# Fitting a minibinder to a response regulator receiver

How can a binder cover an oily patch while also satisfying the charges around it? This site, on a response regulator receiver from Pseudomonadota, sets tryptophan, valine and leucine side chains among acidic and basic neighbours that are costly to strip of water.

Target sequence: MAASKILVVDDSPVELQHLKGIVEEAGYQVVTASNGKEALEKAKSFHPDVILMDVVMDGVDGFEACRNITSDQSTANIPVFFVTSKNQKADRVWGELQGGKGMITKPYTSDQILQAINEA

Starting minibinder, 91 residues: NNNNASPAGFKKLKKKAKKLVKKVVKAIKKASKGIISDAMLAAIERKLIKEAAEIVDENKAKGDFRGAIEEIQETIPDFLGHIEKYLPEQQ

Folding the sequences together gives this model.
């Protein structure tokens, strides 16, 4: 089944709108969240086909949000891709352990985002 | 430095890195006092061994033996930073 519904999560309004714009321009239906708690809530209510998740957020960060999503029976099957300034190999290992499917390092290109959505 | 590195040297480094990861995981288990499950500890071990092997292979392709060592020595402490919040207070 091809992805059609994307949840985009970032606590920076500028970065959130930038990524939302890329995904909407490609023809996807997009819902946004501005923090990790909202990300889980929206994952449950929106039932996205893919989640694009920033890591660096106050409170519940993207790694914890990913763990919450992948541990919850109702959302465990939703692929999470991190889109983040974190670029250390240890960060990638930790993200995989939280159930993430991959990590795109900021700054990113539209093609990187769209490829991740298509590979999910 | 890496001009003297041999395929055998990189193979030995990979084995040493695997042993180091196993020692680190044992230390995590001891420090966690049961908070981190055995299943999670096994997953950590597998992922870190895989990452260490990839670091060695990437640096072998570049002929950079010292770089392989340095990158492994950086990655383990960076990873422990993520684990720290799951460990009992350090007192």
């Amino acid at each position: 089944m091809a992805a059609s519904k994307i949840l985009v999560v970032d606590d920076s309004p500028v970065e959130l709108q930038h990524l939302k714009g890329i995904v909407e321009e490609a023809g996807y239906q997009v819902v946004t969240a501005s923090n990790g708690k909202e990300a889980l809530e929206k994952a449950k209510s929106f039932h996205p086909d893919v989640i694009l998740m920033d890591v660096v957020m106050d409170g519940v960060d993207g790694f914890e949000a990913c763990r919450n999503i992948t541990s919850d029976q109702s959302t465990a099957n939703i692929p999470v891709f991190f889109v983040t300034s974190k670029n250390q190999k240890a960060d990638r290992v930790w993200g995989e352990l939280q159930g993430g499917k991959g990590m795109i390092t900021k700054p990113y290109t539209s093609d990187q985002i769209l490829q991740a959505i298509n590979e999910a | 430095n890496n001009n003297n590195a041999s395929p055998a040297g990189f193979k030995k480094l990979k084995k040493k890195a695997k042993k180091l990861v196993k020692k680190v995981v044992k230390a995590i288990k001891k420090a966690s006092k049961g908070i981190i499950s055995d299943a999670m500890l096994a997953a950590i071990e597998r992922k870190l061994i895989k990452e260490a092997a990839e670091i060695v292979d990437e640096n072998k392709a570049k002929g950079d033996f010292r770089g392989a060592i340095e990158e492994i020595q950086e990655t383990i402490p960076d990873f422990l930073g993520h684990i720290e919040k799951y460990l009992p207070e350090q007192q």

All structures and changes in binding here are computed, and none is measured in a laboratory.

The binder starts with its second and third helices against the target helix that carries Lys89, Val93, Trp94 and Leu97. Each round mutates the best design so far. Below, residues belong to the binder unless identified as the target's.

## Round 1

Q: What does Met40→Phe, in helix 2, do?

A: Computed binding goes up, and the mutation is kept. Met40 has no lasting contact, whereas Phe40 rests against target Trp94 and Leu97. A rigid aromatic ring probably covers these hydrophobic side chains better than flexible methionine does.

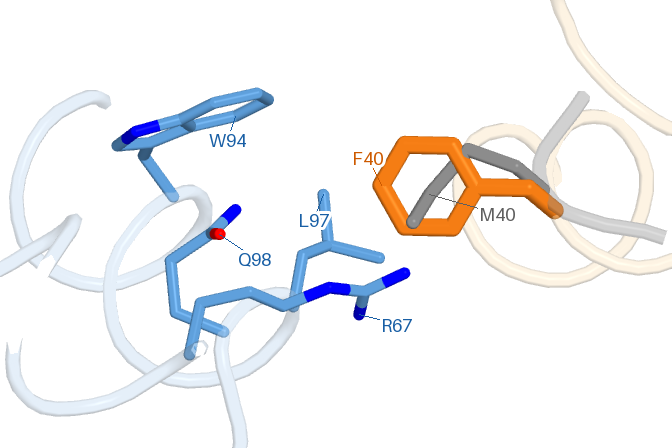
Met40→Phe, with the old side chain gray, the new one orange, and target Arg67, Trp94, Leu97 and Gln98 blue. Dashes in these pictures mark polar contacts in a single prediction; the text goes by what most predictions agree on, which may be fewer bonds.

## Round 2

Q: How do Glu71→Lys and Ile83→Met, both in helix 3, fare?

A: Predicted affinity is far lower, so both are dropped. Beforehand, Glu71 grazes target Lys89 and Ile83 lies against target Trp94. The variant cannot be placed reliably, so repulsion between lysines and a poorer fit on the tryptophan are only possibilities.

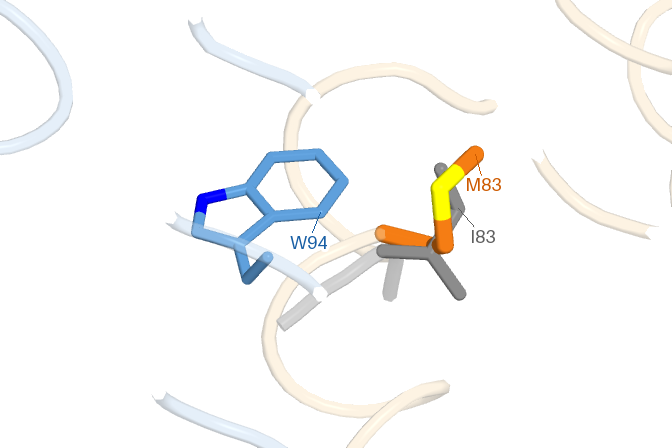
Ile83→Met beside target Trp94.

## Round 3

Q: What follows from His82→Ile in helix 3?

A: Computed binding goes down sharply, and His82 stays. Histidine touches target Phe63 and Trp94 and hydrogen-bonds to target Asp91. Isoleucine meets target Ala90, Asp91 and Trp94, but loses the phenylalanine contact and cannot form that bond. Leaving a carboxylate against hydrocarbon is probably costly, despite a new hydrogen bond from Tyr86 to target Asp61.

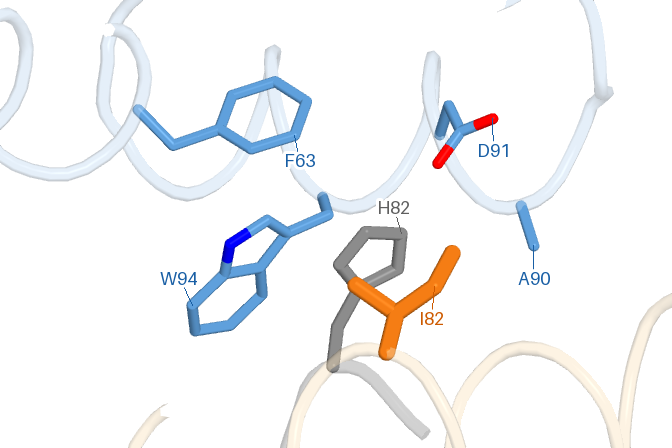
His82→Ile among target Phe63, Ala90, Asp91 and Trp94.

## Round 4

Q: What happens with Glu54→Trp in helix 2 and Thr75→Trp in helix 3?

A: The variant is a poorer predicted binder and is set aside. Position 54 newly reaches target Lys89, and position 75 adds target Lys89 and Val93 to its contact with target Ala90. Glu51, however, loses that lysine, suggesting that the bulky rings displace a more suitable acidic neighbour.

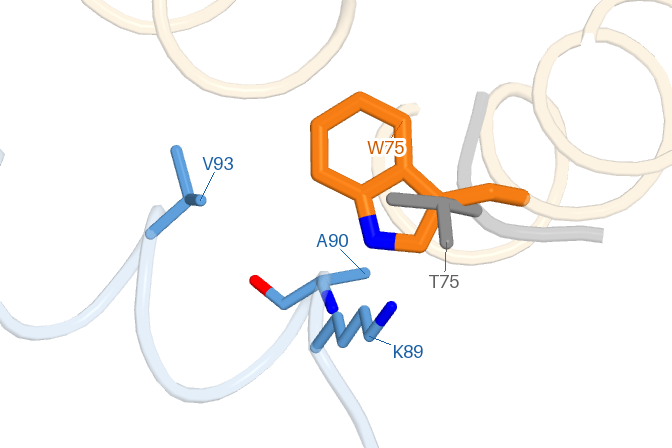
Thr75→Trp near target Lys89, Ala90 and Val93.

## Round 5

Q: How does the design respond to Leu48→Ser and Glu51→Arg in helix 2?

A: The pair is predicted to weaken binding greatly and is discarded. Both original residues touch target Val93, and Glu51 also meets target Lys89. No dependable complex emerges, but lost hydrophobic bulk or a positive charge beside the lysine could be responsible.

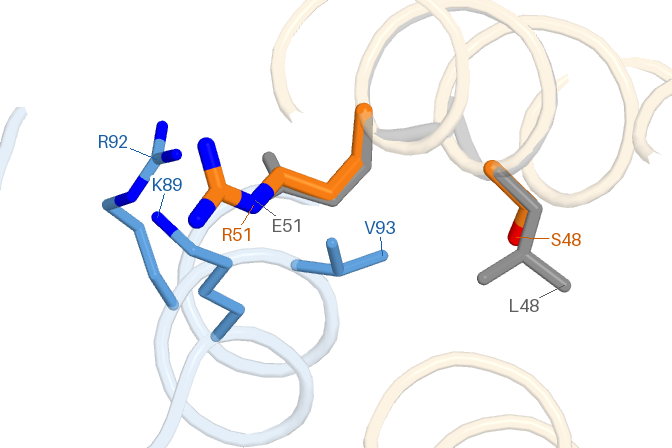
Leu48→Ser and Glu51→Arg, overlaid on the earlier design's pose, with target Lys89, Arg92 and Val93.

## Round 6

Q: What is the effect of Glu71→Asp and Asp78→Met in helix 3?

A: Predicted affinity is higher, and both carry forward. Either acid at 71 only brushes target Lys89. Asp78 skims target Gln88 and Ala90, while Met78 settles against the glutamine. The longer, uncharged side chain may fit better, though neither mutation is tested alone.

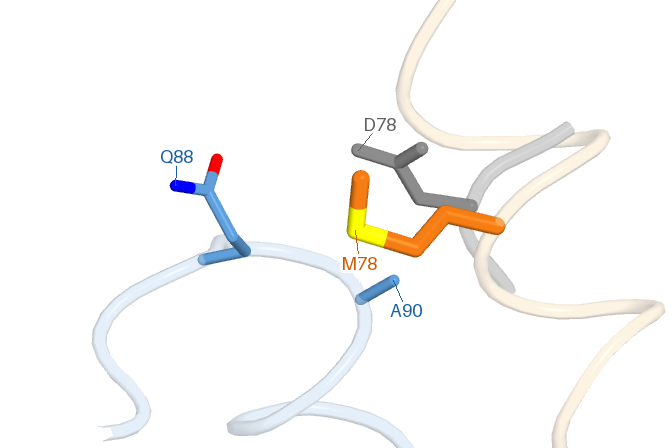
Asp78→Met with target Gln88 and Ala90.

## Round 7

Q: What about Asn59→Phe in helix 2 with Pro77→Glu in helix 3?

A: This is a better predicted binder and becomes the best design so far. Phe59 gains only a glancing contact with target Lys89, and position 77 stays off the interface, but Asp71 now forms a salt bridge to that lysine. Removing a proline may steady helix 3, so the benefit could be indirect.

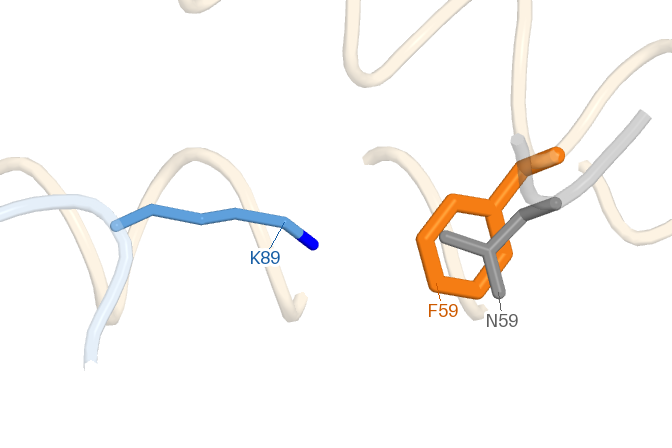
Asn59→Phe near target Lys89.

## Round 8

Q: Where do Ile55→Leu and Phe59→Ile, in helix 2, lead?

A: Computed binding goes down steeply, and neither is kept. Position 55 loosens its contact with target Lys89, and position 59 loses its faint one. Asp71 gives up its salt bridge, and Thr75 leaves target Lys89 and Ala90. Side-chain shape seems to matter around this lysine, even when hydrophobic character is preserved.

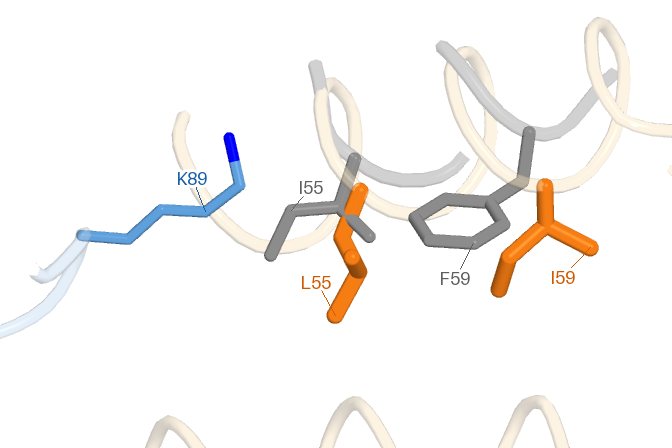
Ile55→Leu and Phe59→Ile with target Lys89.

## Round 9

Q: What comes of Ile44→Tyr in helix 2 and Asp71→Gln in helix 3?

A: Predicted affinity is much lower, so the pair is dropped. Ile44 normally sits on target Leu97, and Asp71 pairs with target Lys89. The variant's placement is uncertain; tyrosine may be too large, and neutral glutamine cannot make a salt bridge.

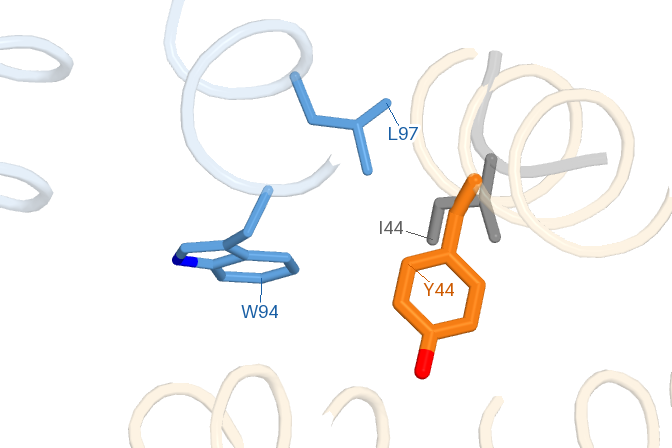
Ile44→Tyr with target Trp94 and Leu97.

## Round 10

Q: How do Thr75→Ile and His82→Ser, in helix 3, turn out?

A: They make a far poorer predicted binder and are left behind. Thr75 contacts target Lys89 and Ala90, while His82 nestles among target Phe63, Ala90 and Trp94 and bonds to target Asp91. There is no trustworthy new pose, but serine is plausibly too short to do histidine's job.

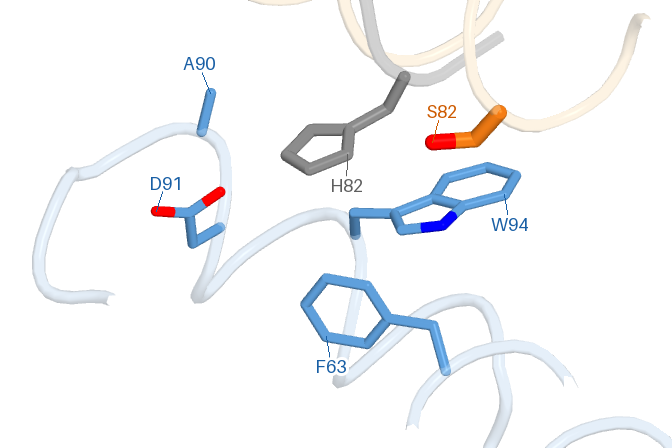
His82→Ser with target Phe63, Ala90, Asp91 and Trp94.

## Round 11

Q: What do Asp71→Glu and Phe79→Leu do in helix 3?

A: Computed binding goes down, and both are reverted. Phe79 spans target Val93, Trp94 and Leu97, but leucine reaches only the first two. Glu71 touches target Lys89 without aspartate's salt bridge, and Lys85 loses its bridge to target Asp61. Any of these losses could contribute.

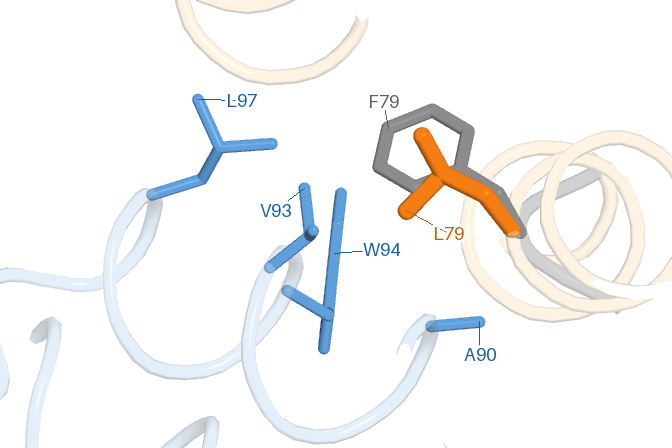
Phe79→Leu with target Ala90, Val93, Trp94 and Leu97.

## Round 12

Q: What results from Ala43→Trp and Lys47→Val in helix 2?

A: They are predicted to weaken binding and are not retained. Trp43 leans on target Leu97, which alanine hardly reaches. Val47 adds target Val93 but forfeits the salt bridge to target Glu96, which Lys50 takes over. Glu51 also leaves target Lys89, and Lys85 unpairs from target Asp61. The added hydrophobic contact apparently fails to repay these rearrangements.

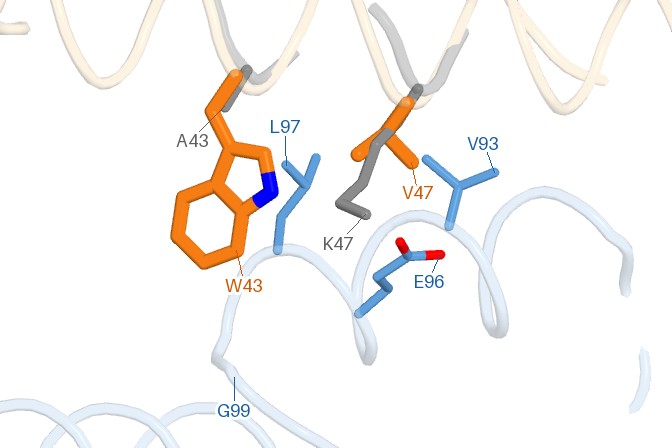
Ala43→Trp and Lys47→Val with target Val93, Glu96 and Leu97.

## Round 13

Q: How does the design fare with Met78→Gln and Gln90→Met in helix 3?

A: The pair is predicted to strengthen binding and is kept. Gln78 preserves the contact with target Gln88, and position 90, previously out of contact, just brushes target Arg67. Glu89 gains a salt bridge to that arginine, which may outweigh its new closeness to the target's acidic Asp61 and Glu64. Neither mutation can be credited alone.

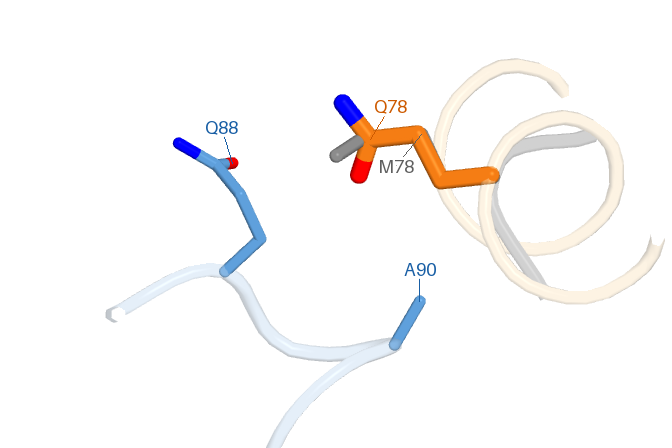
Met78→Gln beside target Gln88 and Ala90.

## Round 14

Q: What happens with Ile44→Phe in helix 2 and Glu89→Gln in helix 3?

A: Predicted affinity is far lower, and both are discarded. Phe44 still meets target Leu97, and Gln78 gains a hydrogen bond to target Gln88. Gln89 escapes the nearby acids but loses the bridge to target Arg67. That loss may be the cause, although the larger ring at 44 could also fit poorly.

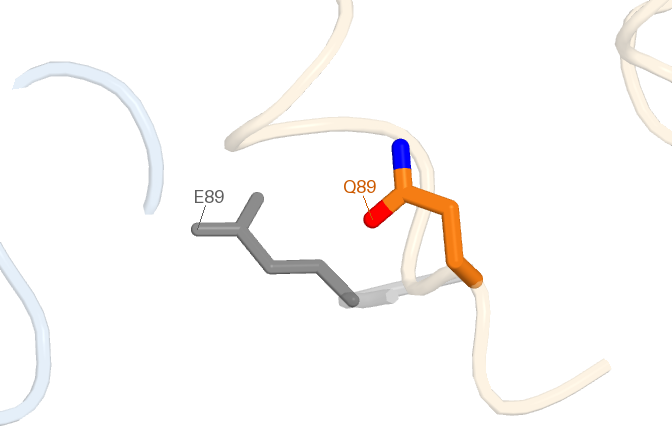
Glu89→Gln, with the old binder overlaid on the new pose and no target residue near enough to draw.

## Round 15

Q: What follows from Ala43→Gly in helix 2 and Phe79→Leu in helix 3?

A: Computed binding goes down markedly, so neither stays. Position 43 still grazes target Leu97, while Leu79 again falls short of it. The contacts do not explain the larger drop than in round 11, though glycine may destabilize the helix.

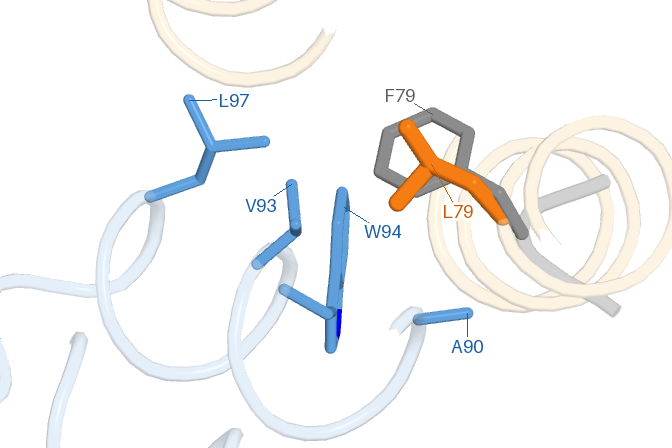
Phe79→Leu near target Ala90, Val93, Trp94 and Leu97.

## Round 16

Q: What is the effect of Phe40→Leu and Glu51→Asp in helix 2?

A: The result is a much poorer predicted binder, which is dropped. Phe40 covers target Trp94 and Leu97, and Glu51 lies along target Lys89 and Val93. The smaller replacements may lack the reach, but the modelled complex is too uncertain to tell.

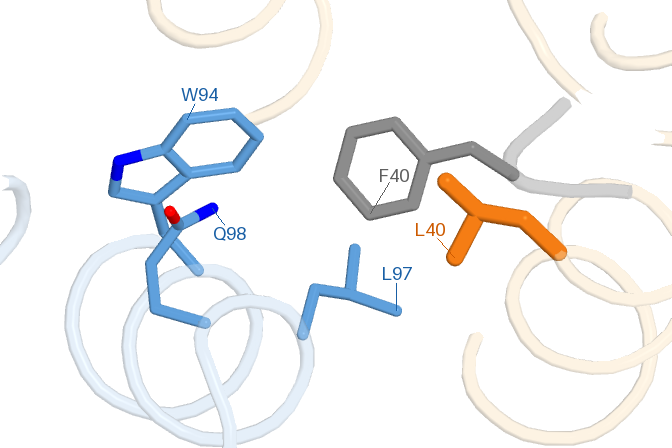
Phe40→Leu with target Trp94, Leu97 and Gln98.

## Round 17

Q: Where do Glu58→Asp in helix 2 and Gln78→Tyr in helix 3 lead?

A: They are predicted to weaken binding severely and are set aside. With no reliable docking, the causes are conjecture. Aspartate may be too short for Glu58's salt bridge to target Lys89, and tyrosine may crowd the spot where Gln78 meets target Gln88.

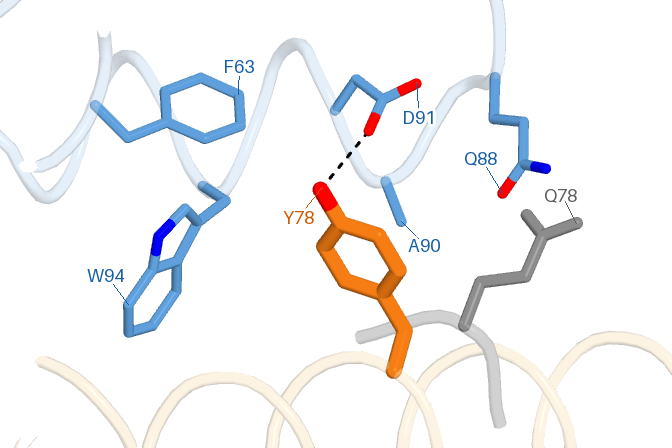
Gln78→Tyr with target Phe63, Gln88, Ala90, Asp91 and Trp94.

## Round 18

Q: What does Tyr86→Phe, in helix 3, do?

A: Computed binding is essentially unchanged, and Tyr86 remains. Both rings lie against target Arg67 and Trp94, suggesting that the hydroxyl adds little here.

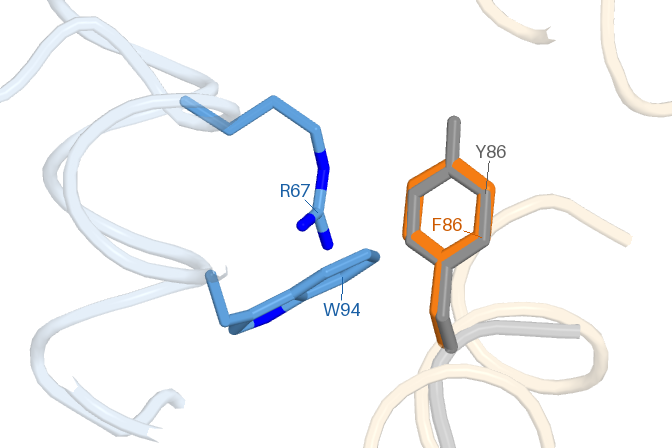
Tyr86→Phe beside target Arg67 and Trp94.

## Round 19

Q: How do Phe40→Tyr and Glu58→Tyr, in helix 2, fare?

A: Predicted affinity is lower, and neither is adopted. Tyr40 still touches target Leu97 and hydrogen-bonds to its backbone and to target Gln98, but leaves target Trp94. Tyr58 loses the salt bridge to target Lys89. Target Arg67 gains a hydrogen bond from Tyr86 but loses its bridge with Glu89. The new bonds seem not to cover the losses.

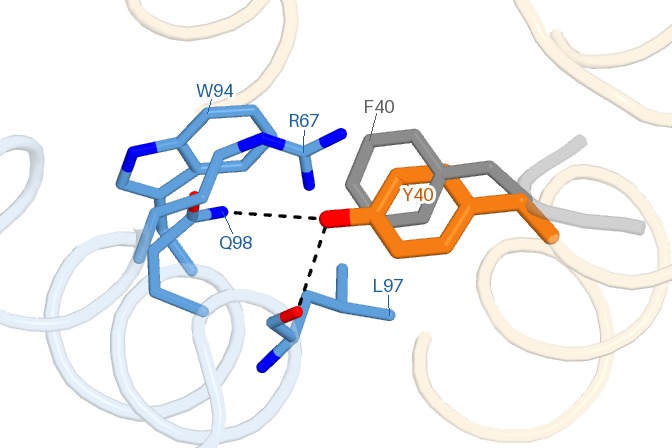
Phe40→Tyr with target Arg67, Trp94, Leu97 and Gln98.

## What this target wants

The best design overall comes from round 13 and is a far better predicted binder than the start, with a confidently modelled interface. It carries Met40→Phe, Asn59→Phe, Glu71→Asp, Pro77→Glu, Asp78→Gln (by way of methionine) and Gln90→Met.

Final sequence: NNNNASPAGFKKLKKKAKKLVKKVVKAIKKASKGIISDAFLAAIERKLIKEAAEIVDEFKAKGDFRGAIEDIQETIEQFLGHIEKYLPEMQ

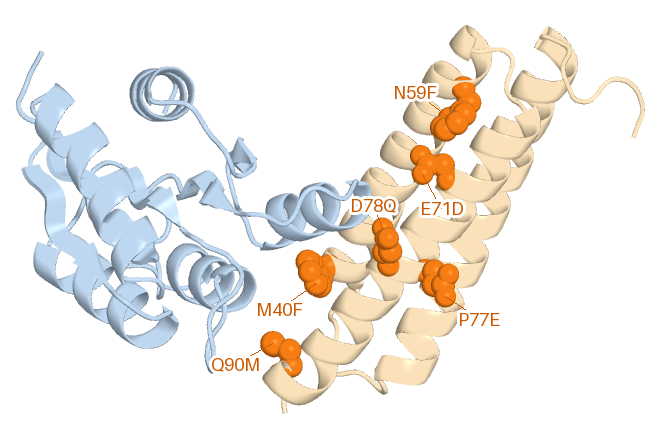
The final complex, with the target pale blue, the binder pale orange, and side chains that differ from the start as orange spheres.

The predictions favor hydrophobic cover for target Val93, Trp94 and Leu97, supplied by phenylalanine at 40 and 79, isoleucine at 44 and 83, and either tyrosine or phenylalanine at 86. At 82 they favor histidine, which combines ring packing with a hydrogen bond to target Asp91.

Around that patch, they favor complementary charges. Glu51, Glu58 and Asp71 surround target Lys89, with Ile55 and Thr75 alongside. Lys47 pairs with target Glu96, Lys85 with target Asp61, and Glu89 with target Arg67. A flexible, uncharged residue at 78 appears to suit target Gln88.

Because most mutations come in pairs, the individual preferences are tentative. Taken together, the predictions argue against replacing His82, shrinking the rings at 40 or 79, putting aromatic bulk at 44, 75 or 78, placing positive charge near target Lys89, or trading salt bridges for extra contact.